The target is the DUF3658 domain-containing protein from *Paraburkholderia domus*.

Target sequence: MKKDLEGNRSSARSFALTPSQQGIVDKLDEPALREIDAAILKNVSQDWRKVAMVVGLAMLELKNRVRGIPDVFYSQRVTVLAEQGSIEASGDLMQMQQCEVRLRSRQ

Starting binder, a nanobody, with both chains numbered sequentially: EVQLVESGGGLVQAGGSLGLSCSASGLTSSIYAMGWYRQAPGKQREFVARIYSNGIINYADTVKGRFTISRDNAKNTVYLQMNSLKPEDTAVYYCSSRTRSLKEYWGQGTLVTVSS

Every structure in this talk is a model, and every verdict on binding is computed from such models, not measured at the bench.

## Trial 1: I56N

We begin in CDR2 of the nanobody. Isoleucine 56 is a greasy, branched residue, and in the starting design it rests against the target's Q84. The change puts asparagine there, similar in size but polar.

I56N is predicted to weaken binding, so the starting design remains the current lead. The model finds no placement of the variant that we can trust, so there are no new contacts to read. A plausible reason is that asparagine gives up the apolar surface that isoleucine offered to Q84.

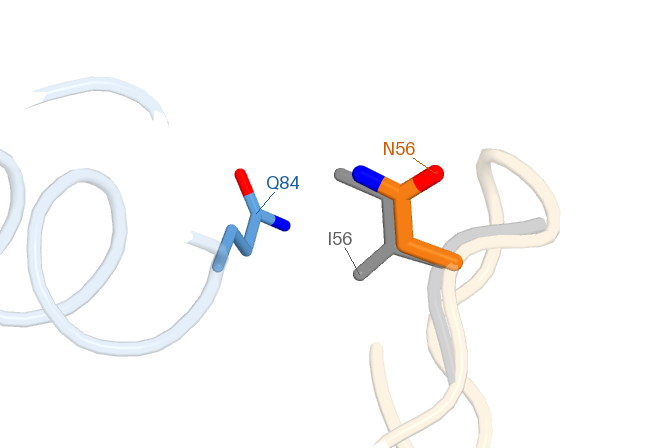
I56N beside target residue Q84, with the old side chain in gray, the new one in orange and the target in blue, the variant laid onto the earlier design's pose. Each close-up shows one of several predicted models, with close polar atoms joined by dashes; the description keeps to bonds found in a majority of the models.

## Trial 2: S101E

Now to CDR3. Serine 101 is small and busy: it sits against the target's Q22, and it hydrogen-bonds to D26 through both its backbone and its side chain. The change is to glutamate, which is longer and negatively charged.

The modelled interaction gets weaker, and the current lead is unchanged. Again the variant has no reliable placement. The likely trouble is charge, since a glutamate here would bring a second negative group towards D26.

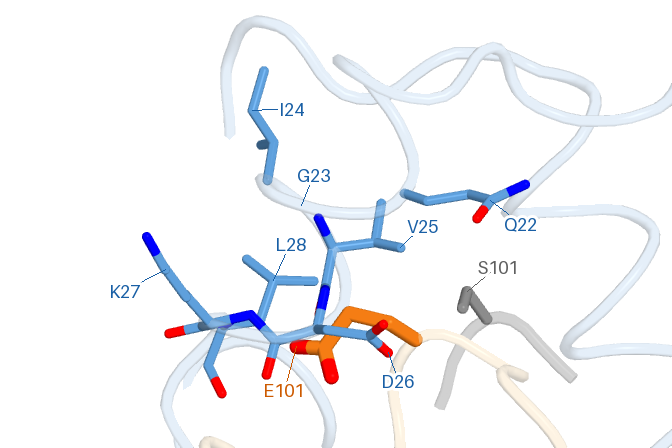
S101E, laid onto the earlier design's pose, with target residues Q22 to L28 drawn.

## Trial 3: R98Q

Arginine 98, also in CDR3, forms a salt bridge with the target's E83. Glutamine keeps a fairly long polar side chain but drops the positive charge.

The computed result is roughly a tie, so the change is not carried forward. Q98 itself makes no lasting contact with the target. Elsewhere, though, the binder's Y32 now packs against R77 and hydrogen-bonds to Q84, while the side chain of N58 hydrogen-bonds to the backbone of E83. Those gains may offset the lost salt bridge.

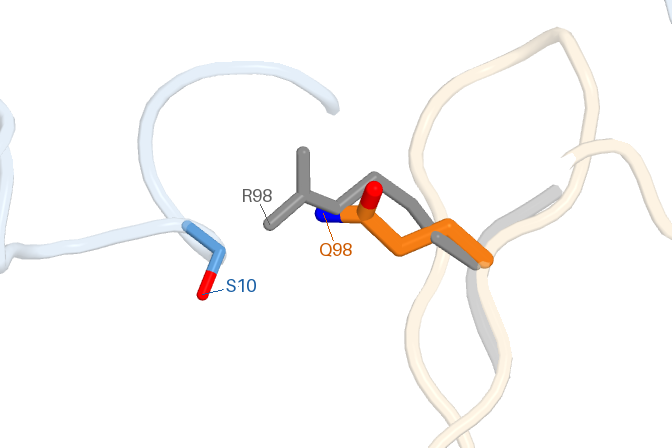
R98Q, with the old binder laid onto the new pose and target residue S10 drawn.

## Trial 4: R100Y

Two residues along CDR3 is arginine 100. Its backbone hydrogen-bonds to the target's D26, and its side chain lies against L33. Tyrosine swaps a flexible, charged chain for an aromatic ring.

In this design, R100Y is expected to hurt binding, and the starting design stays in the lead. The variant's position cannot be modelled with confidence, so the contacts don't tell us why.

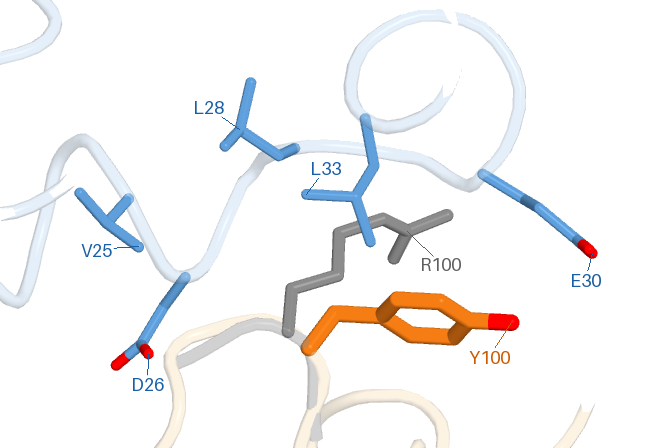
R100Y in the starting design, with target residues V25, D26, L28, E30 and L33 drawn.

## Trial 5: R50V

Back to CDR2, at its near end. Arginine 50 makes only marginal contact with the target's E83 in the current lead. Valine is shorter, uncharged and apolar.

The prediction is weaker binding, and R50 stays. No dependable pose comes out for the variant. Still, E83 is acidic, and valine removes a positive charge from its neighborhood, which probably counts against the change.

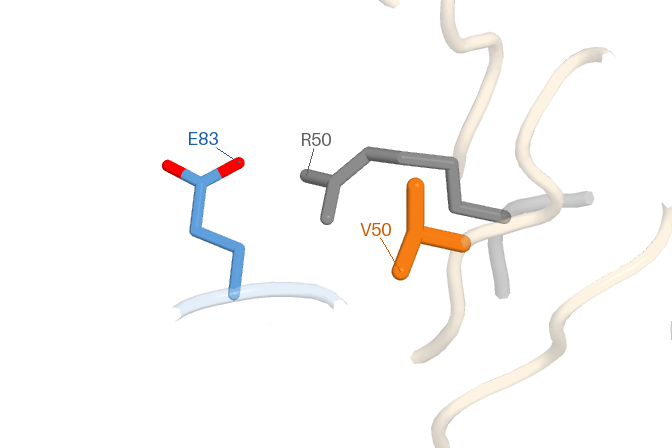
R50V, with target residue E83 drawn.

## Trial 6: R50K

Same position, gentler change. Lysine keeps the positive charge that arginine 50 holds near the target's E83, but it has a slimmer head group in place of arginine's broad, flat one.

This too is predicted to weaken binding, so the lead still carries arginine. With no trustworthy placement for K50, the contacts leave the result unexplained. What we can say is that, in these predictions, keeping the charge is not enough at this position.

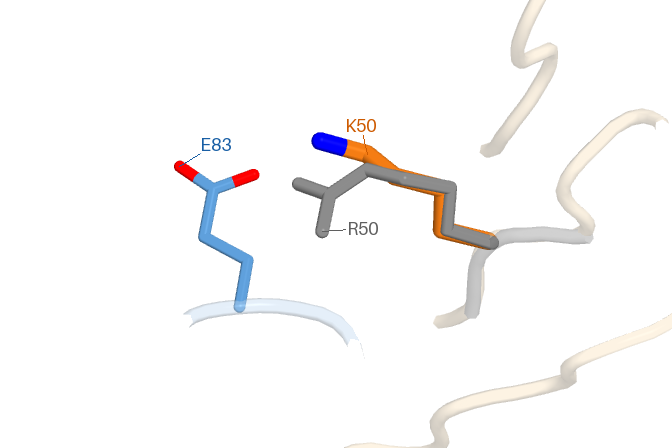
R50K, with target residue E83 drawn.

## Trial 7: T99I

Threonine 99 sits in CDR3 between the two arginines we have met, and it just grazes the target's D26. Isoleucine is also branched, but it has no hydroxyl group and is more greasy.

The modelled interaction gets weaker, and the change is dropped. The variant's pose is too uncertain to interpret. One fair inference is polarity: an apolar side chain has nothing to offer a charged aspartate.

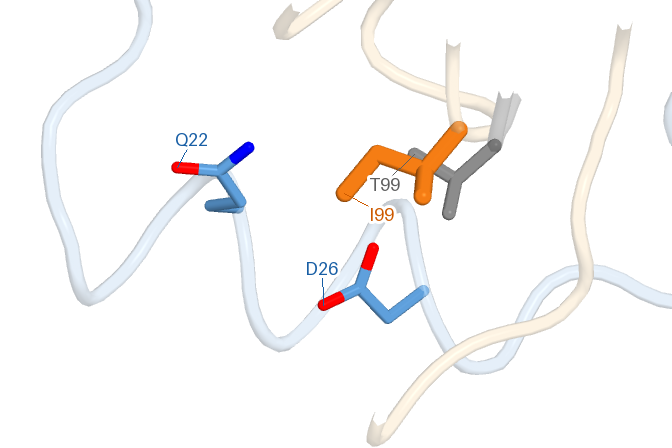
T99I, with target residues Q22 and D26 drawn.

## Trial 8: I56L

We return to isoleucine 56 and its contact with the target's Q84. Leucine has the same number of carbons and is just as apolar; only the branching differs.

Even so, I56L is expected to hurt binding, and isoleucine keeps its place. There is no firm pose to examine. Since greasiness and size barely change, the shape of the side chain may be what matters here.

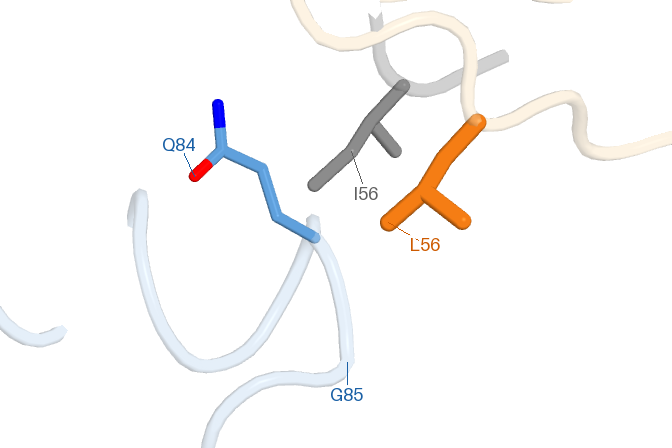
I56L, with target residues Q84 and G85 drawn.

## Trial 9: Y52D

Tyrosine 52 in CDR2 does two jobs: it hydrogen-bonds to the target's E83 and packs against Q84. Aspartate is much smaller, has no ring and carries a negative charge.

Y52D is predicted to weaken binding, leaving the lead as it was. The model cannot place the variant securely, but the chemistry suggests a cause: aspartate would set a negative charge near the negative E83.

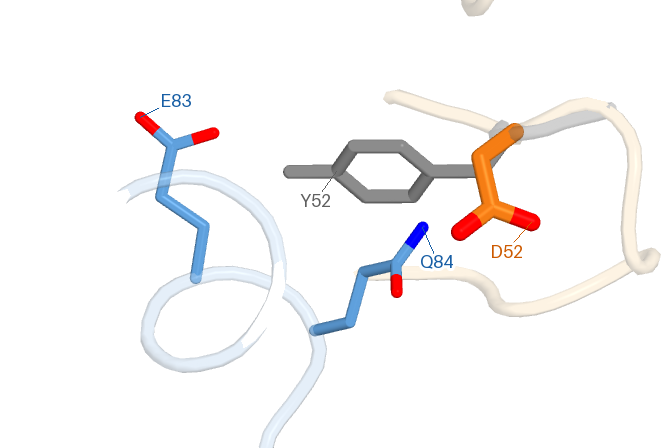
Y52D, laid onto the earlier design's pose, with target residues E83 and Q84 drawn.

## Trial 10: Y32D

Now CDR1. Tyrosine 32 leans on the target's V80 in the current lead. The change is again tyrosine to aspartate, trading an aromatic ring for a short, negative side chain.

This time the modelled interaction gets much stronger, and Y32D is carried forward into a new current lead. D32 forms a salt bridge with the target's R77, although it also lies near E83, which has the same charge. Nearby, S29 now packs on D26, and S30 exchanges its packing on D26 for hydrogen bonds to that residue's backbone. The pairing of opposite charges with R77 is the likeliest source of the gain.

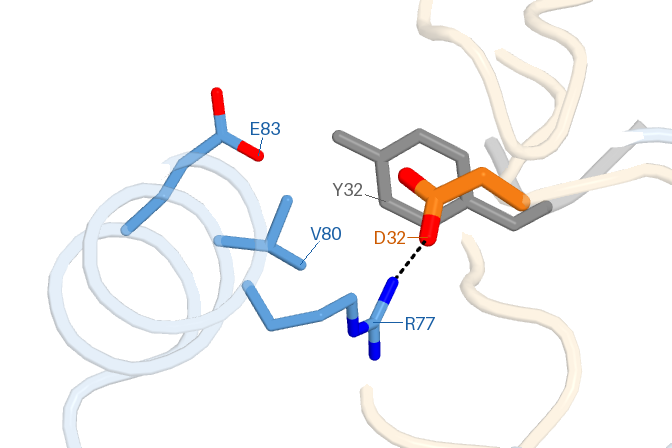
Y32D, with target residues R77, V80 and E83 drawn.

## Trial 11: D32W

The same position again, in the new lead. D32 holds its salt bridge with the target's R77 while sitting close to E83. Tryptophan is the largest side chain available, aromatic and uncharged.

The prediction is a large loss of binding, so D32 stays. W32 does find partners, packing on L33, R77 and V80, and R100 gains a contact with V25. But the salt bridge is gone, along with the contacts that S29 and S30 made with D26. Packing at position 32 seems not to make up for those losses.

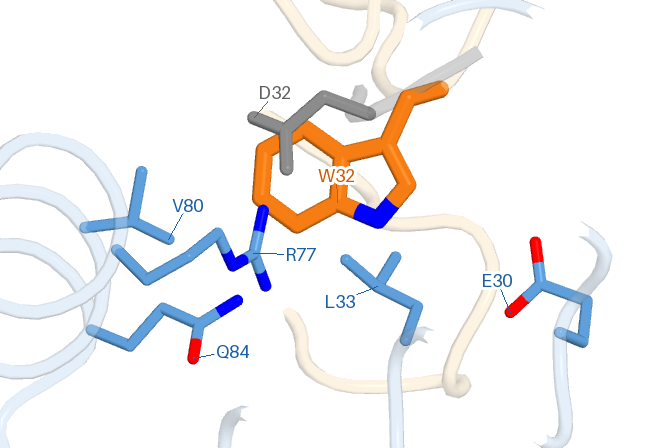
D32W, with target residues E30, L33, R77, V80 and Q84 drawn.

## Trial 12: L102P

Leucine 102, towards the end of CDR3, packs against the target's Q76. Proline is also apolar, but it is more compact and its ring stiffens the backbone.

L102P is predicted to weaken binding, and the lead keeps leucine. P102 has only a glancing contact with Q76. The hydrogen bonds from S30 and T99 to D26 disappear as well. Proline's rigidity may disturb the loop, though the model doesn't prove it.

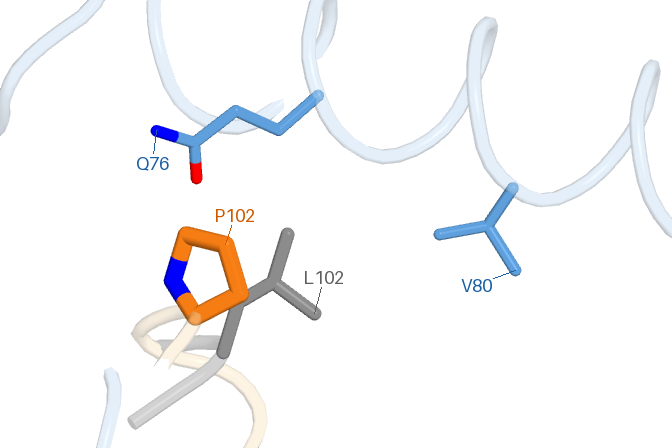
L102P, with target residues Q76 and V80 drawn.

## Trial 13: R98V

Arginine 98 returns, still in its salt bridge with the target's E83. Valine is short and apolar, with neither charge nor hydrogen-bonding groups.

Here the modelled interaction gets far weaker, and the change is not kept. The pose is unreliable, so the reason is inferred: valine can neither pair with E83 nor offer the polarity that glutamine kept in the earlier near-tie. That comparison is loose, because the glutamine was tried before D32 was in place.

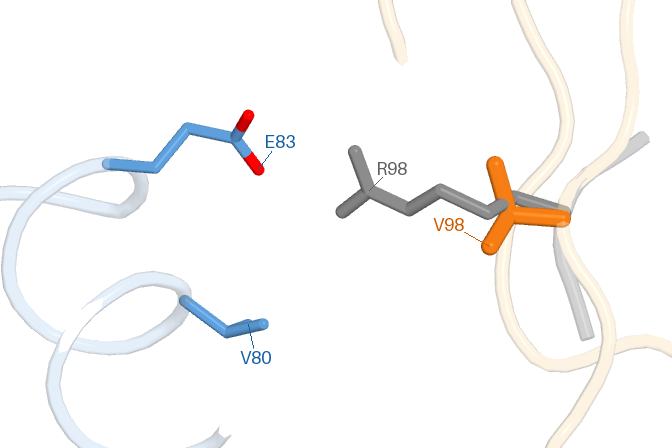
R98V, laid onto the earlier design's pose, with target residues V80 and E83 drawn.

## Trial 14: I56S

A third change at isoleucine 56, which still packs on the target's Q84. Serine is small and polar.

I56S is expected to hurt binding, so the isoleucine remains. S56 does still touch Q84, and R100 picks up a contact with V25. A smaller side chain probably covers less of Q84. Leucine's earlier failure, however, warns us that bulk alone doesn't settle this position.

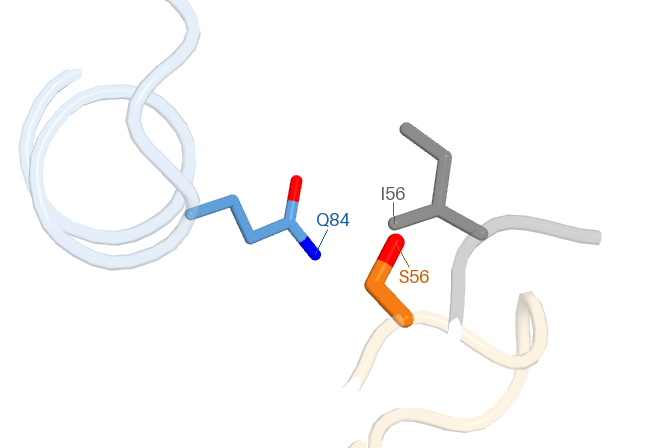
I56S, with target residue Q84 drawn.

## Trial 15: L102H

Leucine 102 once more, packed on the target's Q76. Histidine brings a ring of moderate size, but a polar one.

Binding is predicted to weaken, and leucine stays in the lead. H102 keeps the contact with Q76, so the local picture looks similar. The differences lie elsewhere: S30 loses its hydrogen bonds to D26, and R50 no longer packs on E83. Those losses may account for the result.

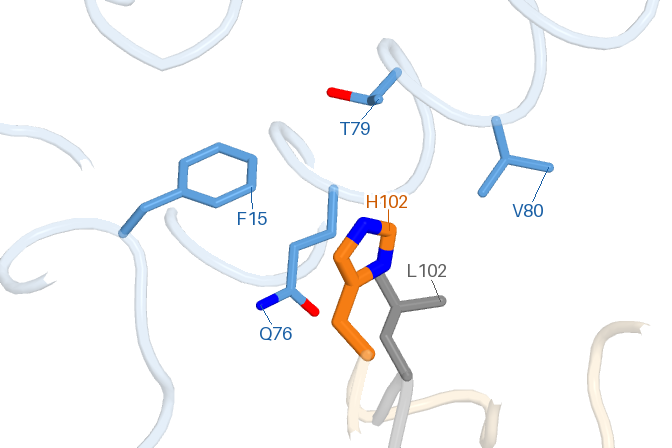
L102H, with target residues F15, Q76, T79 and V80 drawn.

## Trial 16: R100Y

This change has been seen before, but now it is made beside D32. In the current lead, R100 hydrogen-bonds to the target's D26 through its backbone. Its side chain hydrogen-bonds to the backbone of L28, forms a salt bridge with E30 and packs on L33.

R100Y is now predicted to strengthen binding, and it is carried forward. Y100 keeps the backbone hydrogen bond to D26 and packs on L28, L33 and F73, while R50 loses its packing on E83. The aromatic ring probably suits that apolar patch better than arginine did. Why the same change failed beside Y32, the contacts don't show.

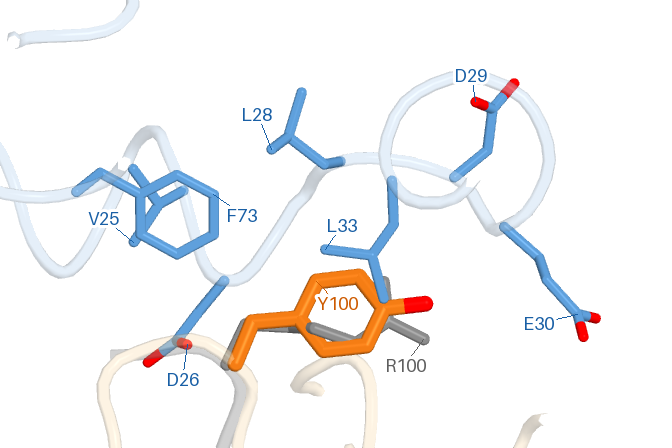
R100Y beside D32, with target residues V25, D26, L28, D29, E30, L33 and F73 drawn.

## What this target wants from a binder

The overall best is the last lead, which differs from the starting design by Y32D + R100Y and is predicted to bind far more strongly.

Final design: EVQLVESGGGLVQAGGSLGLSCSASGLTSSIDAMGWYRQAPGKQREFVARIYSNGIINYADTVKGRFTISRDNAKNTVYLQMNSLKPEDTAVYYCSSRTYSLKEYWGQGTLVTVSS

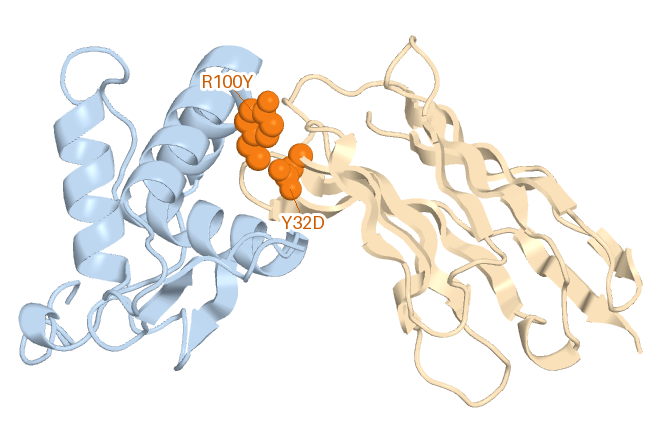
The whole final complex, with the target in pale blue, the binder in pale orange and the changed side chains, D32 and Y100, as orange spheres.

In CDR1, the predictions favor a short, negative side chain at position 32, facing the target's R77. Both aromatic residues seen there, tyrosine and tryptophan, fare much worse. Beside it, S30 hydrogen-bonds to the backbone of D26 and L28, though no change at S30 was tried.

In CDR2, they favor arginine at 50, which pairs with E83 in the final model; neither valine nor lysine replaces it. Tyrosine suits 52, touching V80, E83 and Q84, and isoleucine suits 56, against Q84, better than asparagine, serine or even leucine.

In CDR3, keep a polar side chain at 98, preferably arginine for E83: glutamine roughly ties in the starting design, while valine does badly in a later one. Keep threonine at 99 and serine at 101, both hydrogen-bonded to D26, and leucine at 102, against Q76. At 100, tyrosine fits the patch of L28, L33 and F73, but its benefit is seen only with D32 present.

What should a binder avoid? Mainly, added negative charge facing D26 or E83, as with S101E and Y52D. D32 shows the exception: an acid near E83 can still be favored when it has R77 to pair with. And since R100Y changes from harmful to helpful once D32 is in place, a change that fails in one design may deserve another look in a later one.